The target is the pilus assembly protein PilZ from Gammaproteobacteria.

Target sequence: MVDNDRRVHSRTALSAKVKVVHEQFGEFVFSTRDISDGGVFIVLNDEPFAPQLGDKVTVQVQGLPVPAPTLDMVVVRQTNDGFGLQFDQNDE

Starting nanobody, numbered sequentially along its chain: QVQLQESGGGLVQAGGSLRLSCAASGSSISIYDVGWYRQAPGKLRELVAAILTDGTTLYADSVKGRFTISRDNAKNTVYLQMNSLKAEDTAVYYCNAYLITKRILGIYWGQGTQVTVSS

Predicted complex (target, then binder):
Amino acid sequence: MVDNDRRVHSRTALSAKVKVVHEQFGEFVFSTRDISDGGVFIVLNDEPFAPQLGDKVTVQVQGLPVPAPTLDMVVVRQTNDGFGLQFDQNDE
Amino acid sequence: QVQLQESGGGLVQAGGSLRLSCAASGSSISIYDVGWYRQAPGKLRELVAAILTDGTTLYADSVKGRFTISRDNAKNTVYLQMNSLKAEDTAVYYCNAYLITKRILGIYWGQGTQVTVSS
């Protein structure tokens, strides 16, 4: 049918994992689909994590040579596959 | 955005040396912390060495004294000099550059380069 055998070598090795802490749901480590200038998309795989749009979370990238800073982010989008998070723009 | 291209991998005898290069384009490598990671078949990816923007270097215990990371900002390239290679160093080696601030979440990987150490 469509030629989609373009292989992304080490695709799992190229995605970052992030630790997300929500006041109500607790702490989770998610894989990410995309990381961009102002946001990140976390992939949901049956984790009991069901925030509402506008909920605040803290996010910390995992697996770096030194501990990453903890980032303040907000849930801004929900899809069947996960959630989009954006930097909380209310701070400096 | 920065794009990263690793090179310098190959087949080498135990005890030998290789120098890996991570060439950056699209942005200056000087603003990123840079790490070399490796992944052997069936194993988790592990940090090998890192060079931070302030010049601080970090090494996994398994490579200390054998590997040296360096950065050449004029060539926009980070290097991993690998000496006294052992069979257990066999892996795909990945370069990673990252810049994380309150307003920037930038993490970039190269495609990887194979290092195979034969006995």

Every structure and outcome here is a computed prediction, and none rests on a binding measurement.

## Mutant 1

What happens when Y98R puts an arginine into the binder's CDR3?

Prediction: The mutant ranks worse than the starting design, which remains the incumbent. Y98 rests against L64 and P65 in a target loop, whereas with R98 the binder cannot be placed reliably. A flexible, charged side chain is probably a poor substitute for a ring on this nonpolar surface.

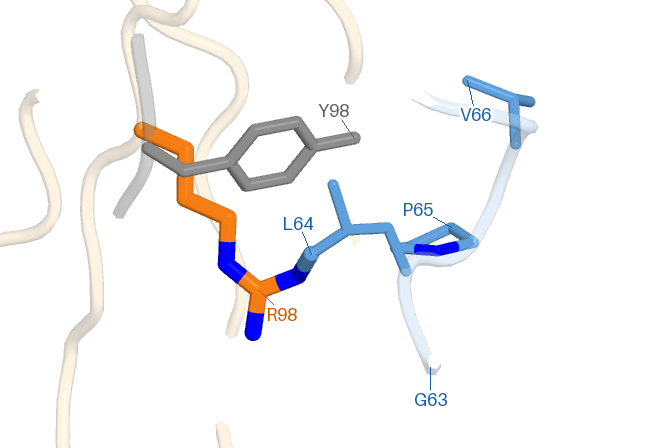
Y98R beside target G63, L64, P65 and V66, with the old side chain gray, the new one orange and the target's residues blue. In every panel, a dashed line is a polar contact in that particular model; the text goes by what most predictions agree on, which may be fewer bonds.

## Mutant 2

How does the binder respond to I100S and R103K, both in CDR3?

Prediction: It ranks far worse, and no dependable pose emerges. I100 nestles against target V61, P69 and L71, while R103 only grazes D37, F87 and D91. Replacing a hydrophobic contact with a small polar serine is the likelier cause, although the two mutations are not separated here.

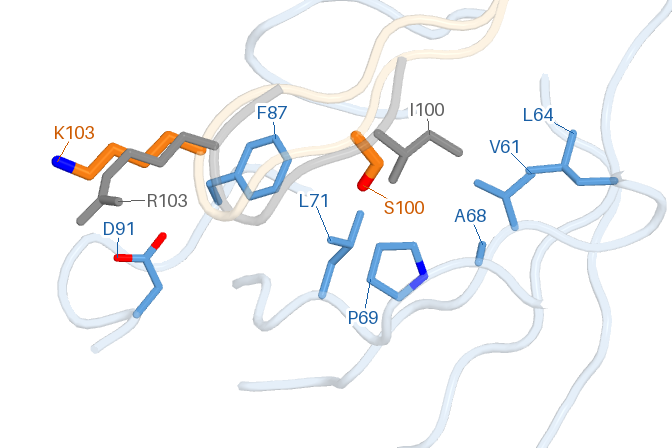
I100S and R103K with target V61, P69, L71, F87 and D91.

## Mutant 3

What if Y98R is paired with R103Y?

Prediction: This pair ranks far worse than the incumbent. The ring that meets target L64 and P65 is gone again, and the binder's placement is uncertain. The drop exceeds that of Y98R alone, so R103Y seems to add a cost, which the faint contacts of R103 do not explain.

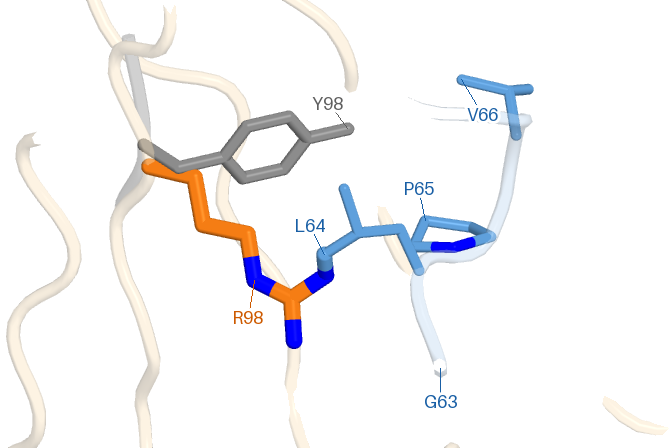
Y98R with target G63, L64, P65 and V66.

## Mutant 4

What does A50L do in the binder's CDR2?

Prediction: The design ranks worse. Leucine touches target P65 just as alanine does, but contacts disappear elsewhere. Binder L58 leaves P65, and the framework residues Y37 and W109 lose their hydrogen bonds to the backbone of target G63 and L14, respectively. The extra bulk may keep the neighboring residues from seating properly.

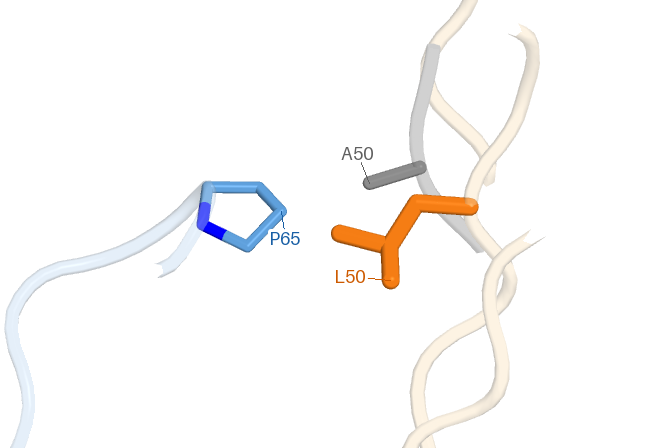
A50L next to target P65.

## Mutant 5

Where do A50H and I100M together leave the binder?

Prediction: They leave it ranking far worse, without a trustworthy pose. Histidine brings a large, polar ring to the spot where A50 meets target P65. Methionine stays nonpolar but lacks the branched shape that I100 presents to target V61, P69 and L71. Either change could spoil the fit.

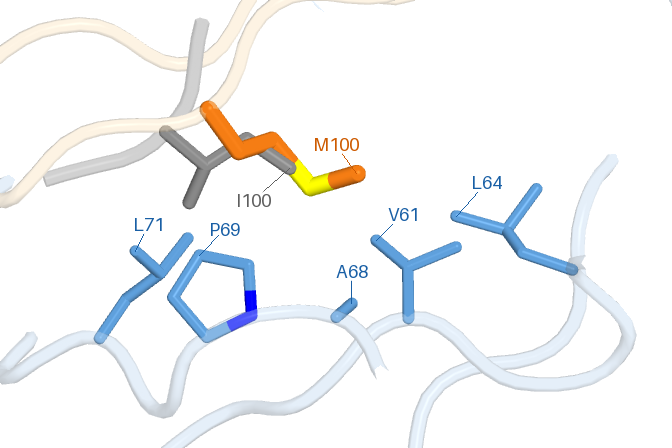
I100M with target V61, L64, A68, P69 and L71.

## Mutant 6

How do two CDR3 mutations, Y98W and I104Y, fare together?

Prediction: The mutant ranks better and becomes the incumbent, carrying both forward. W98 keeps the contacts with target L64 and P65 while offering a broader ring. I104 only brushes target D37 and F87, whereas Y104 lies against D37. Fuller surface contact plausibly helps, but the gain belongs to the pair.

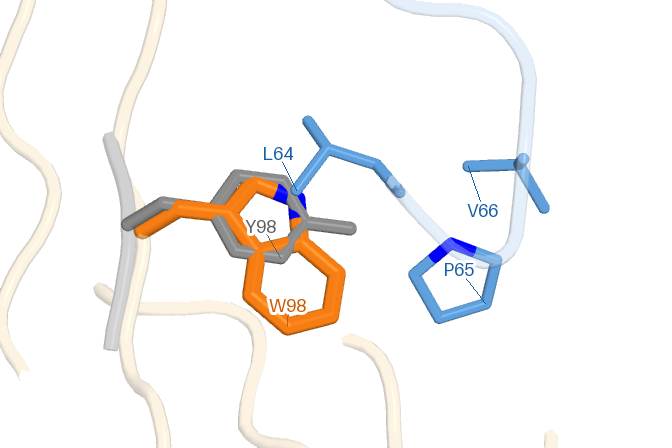
Y98W beside target L64, P65 and V66.

## Mutant 7

What comes of L58Y in CDR2 combined with I107Y in CDR3?

Prediction: The combination ranks better, and both tyrosines join the incumbent. L58 touches target P65, and Y58 extends that contact to V66. Position 107 trades target V61 for A16 and I35. The binder also settles differently, and its L105 gains a backbone-to-backbone hydrogen bond with target D37. Either ring, or the new seating, could account for the improvement.

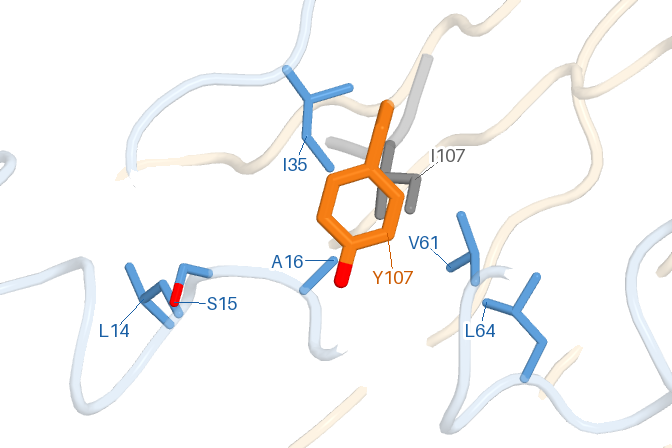
I107Y among target L14, A16, I35, V61 and L64.

## Mutant 8

What is the effect of A50S together with Y107N?

Prediction: The result ranks far worse. S50 hardly reaches target P65, and N107 has no lasting contact where tyrosine meets A16 and I35. The binder repositions: its W98 leaves P65 for A16 and I35, its L52 meets V66, and its Y37 and W109 lose their hydrogen bonds to the target backbone. One reading is that tryptophan drifts toward the vacated surface at the expense of the original arrangement.

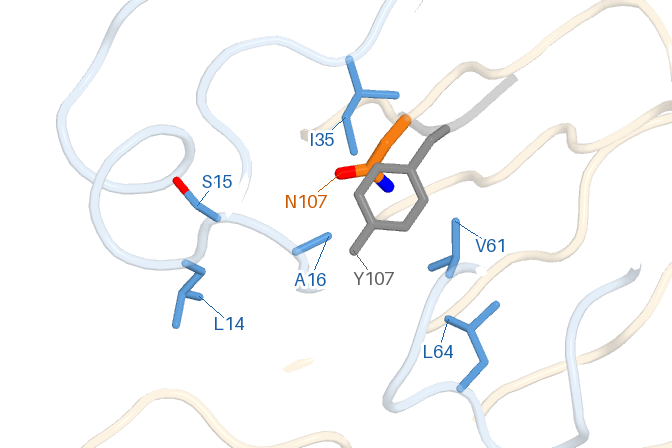
Y107N with target L14, A16, I35, V61 and L64.

## Mutant 9

What does I31N in the binder's CDR1 change?

Prediction: The mutant ranks about the same, and the incumbent is kept. Neither isoleucine nor asparagine makes a persistent contact with the target. That is probably why a large change in polarity matters so little here.

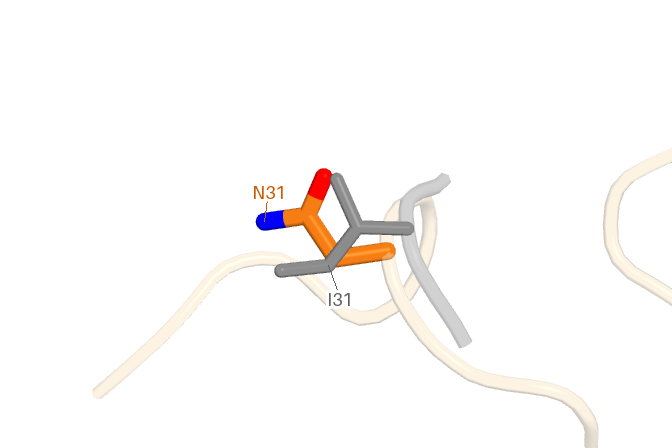
I31N, with no target residue near enough to be drawn.

## Mutant 10

How does the design fare with W98M?

Prediction: It ranks far worse. W98 spans target L64 and P65, while M98 retains only L64. Because this is a single mutation, the loss traces to position 98, and being hydrophobic is evidently not enough. Proline stacks well against aromatic faces, which may explain why tyrosine and tryptophan serve here while methionine and arginine fall short.

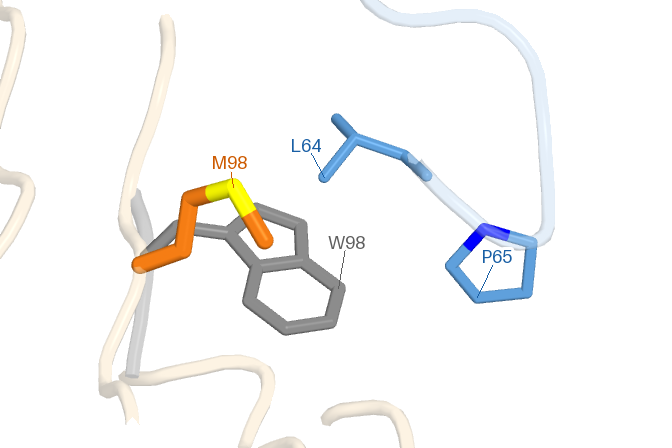
W98M beside target L64 and P65.

## Mutant 11

What follows when Y58F and Y107H exchange two of the binder's rings?

Prediction: The mutant ranks worse. F58 still meets target P65 and V66, and H107 still meets A16 and I35, so the contacts do not explain the decline. The missing hydroxyl at 58 could matter, as could the smaller, more polar ring at 107.

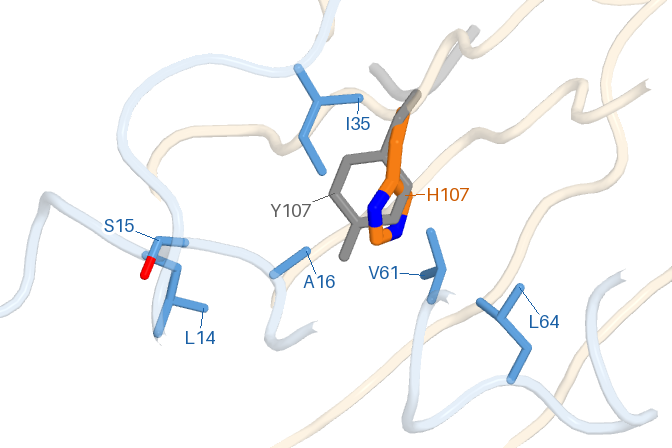
Y107H among target L14, A16, I35, V61 and L64.

## Mutant 12

What about N96L, at the base of the binder's CDR3?

Prediction: This mutant ranks better, so L96 enters the incumbent. N96 has no consistent contact with the target, and leucine makes only a light one with L64. The mutation acts alone, yet so small a contact hardly explains the gain. A nonpolar side chain may suit the edge of this hydrophobic patch or help support the binder's own loop.

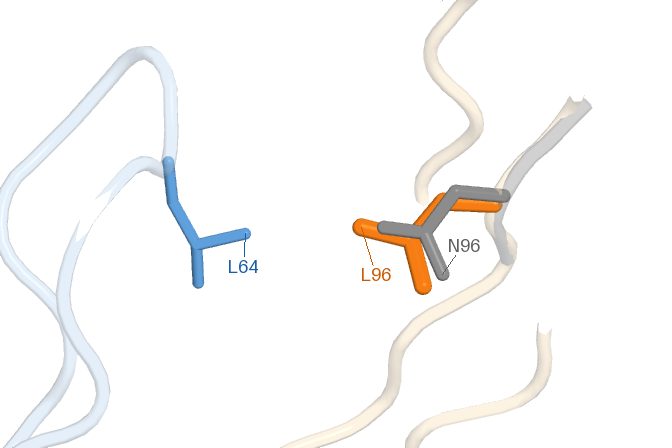
N96L near target L64.

## Mutant 13

How do L96R and R103K compare with the incumbent?

Prediction: They rank worse. R96 exchanges leucine's light touch on target L64 for contact with L14 and a hydrogen bond to its backbone. K103 bonds to the backbone of target D91, whereas R103 merely skims D37, F87 and Q89.

Meanwhile, binder W109 loses its own hydrogen bond to L14, and Y107 loses the contact it has with target V61 in the incumbent. Arginine may be competing with W109, a reminder that new hydrogen bonds can displace established ones.

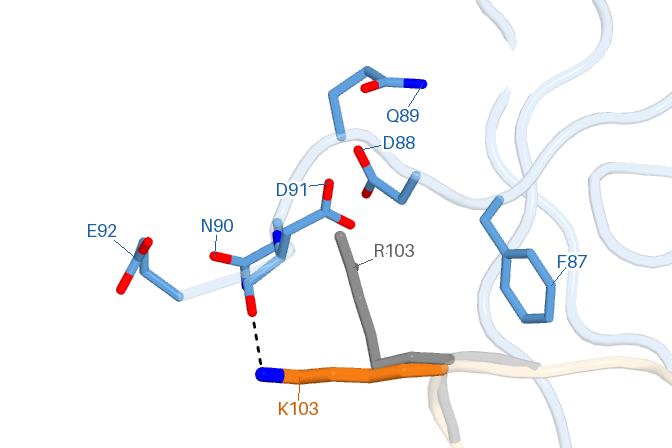
R103K alongside target F87, Q89, D91 and E92.

## Mutant 14

What happens with Y104S and Y107F in CDR3?

Prediction: The design ranks worse. Y104 leans on target D37, but the short serine only just reaches D37 and F87. F107 preserves tyrosine's contacts with target A16, I35 and V61. The reduced contact at 104 is the more visible explanation, though a role for the hydroxyl at 107 cannot be excluded.

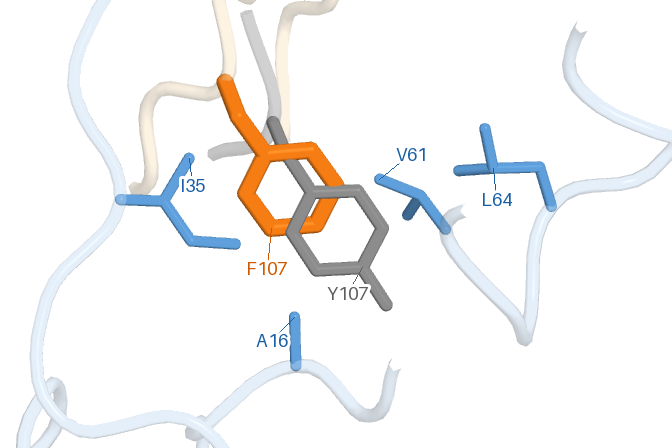
Y107F with target A16, I35, V61 and L64.

## Mutant 15

How does the binder take L96Q combined with L105R?

Prediction: It ranks far worse and cannot be positioned with any certainty. L105 sits against target I35, D37, L71 and F87, and its backbone bonds to that of D37. Arginine would push a charge into largely hydrophobic surroundings, which is probably costly. Glutamine also replaces the leucine near target L64, so the two effects remain entangled.

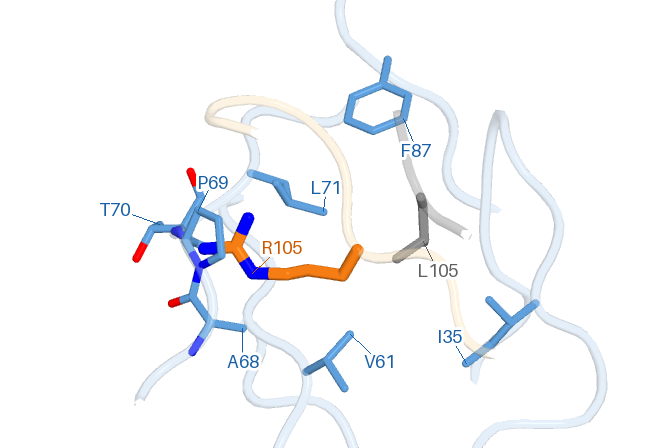
L105R laid onto the earlier design's pose, with target I35, V61, P69, L71 and F87.

## Mutant 16

What difference does L99N make in CDR3?

Prediction: The ranking is essentially unchanged, and the incumbent keeps L99. Neither side chain holds a contact with the target, although the binder's positions 98 and 100 both do. Neighbors in a chain often point in different directions, which would explain the tolerance.

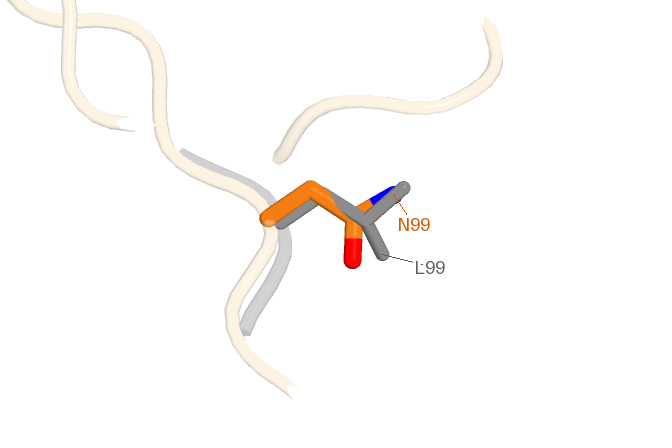
L99N, with no target residue close enough to be shown.

## What this target wants

The best design overall is mutant 12, which carries L58Y, N96L, Y98W, I104Y and I107Y. It ranks far better than the start, and its interface is predicted with confidence.

Final sequence: QVQLQESGGGLVQAGGSLRLSCAASGSSISIYDVGWYRQAPGKLRELVAAILTDGTTYYADSVKGRFTISRDNAKNTVYLQMNSLKAEDTAVYYCLAWLITKRYLGYYWGQGTQVTVSS

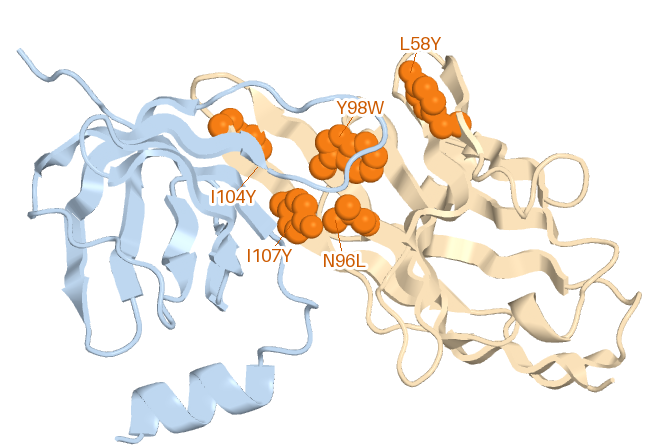
The final complex, with the target pale blue, the binder pale orange and the side chains that differ from the start as orange spheres.

The predictions favor a binder that surrounds the target's L64, P65 and V66 loop with nonpolar and aromatic side chains. The clearest preference is for an aromatic ring at binder position 98, with tryptophan in the best design. Y58, L47 and a small A50 complete the contact with P65, and leucine is preferred to asparagine at nearby position 96.

On the target's hydrophobic strands, the predictions favor keeping binder I100 against V61 and L71, and L105 against I35, L71 and F87. They also favor Y107 over target A16, I35 and V61, with Y104 beside D37. These four binder positions change only in paired mutations, so their individual contributions are less certain.

The modelled hydrogen bonds worth preserving go to the target's backbone: binder Y37 to G63, R45 to S15, K102 to T70, L105 to D37 and W109 to L14. Binder positions 31 and 99 tolerate asparagine.

The predictions disfavor arginine or methionine at binder position 98 and added bulk at 50. With less certainty, they also argue against small polar residues at 100, 104 and 107, and against arginine at 96 or 105.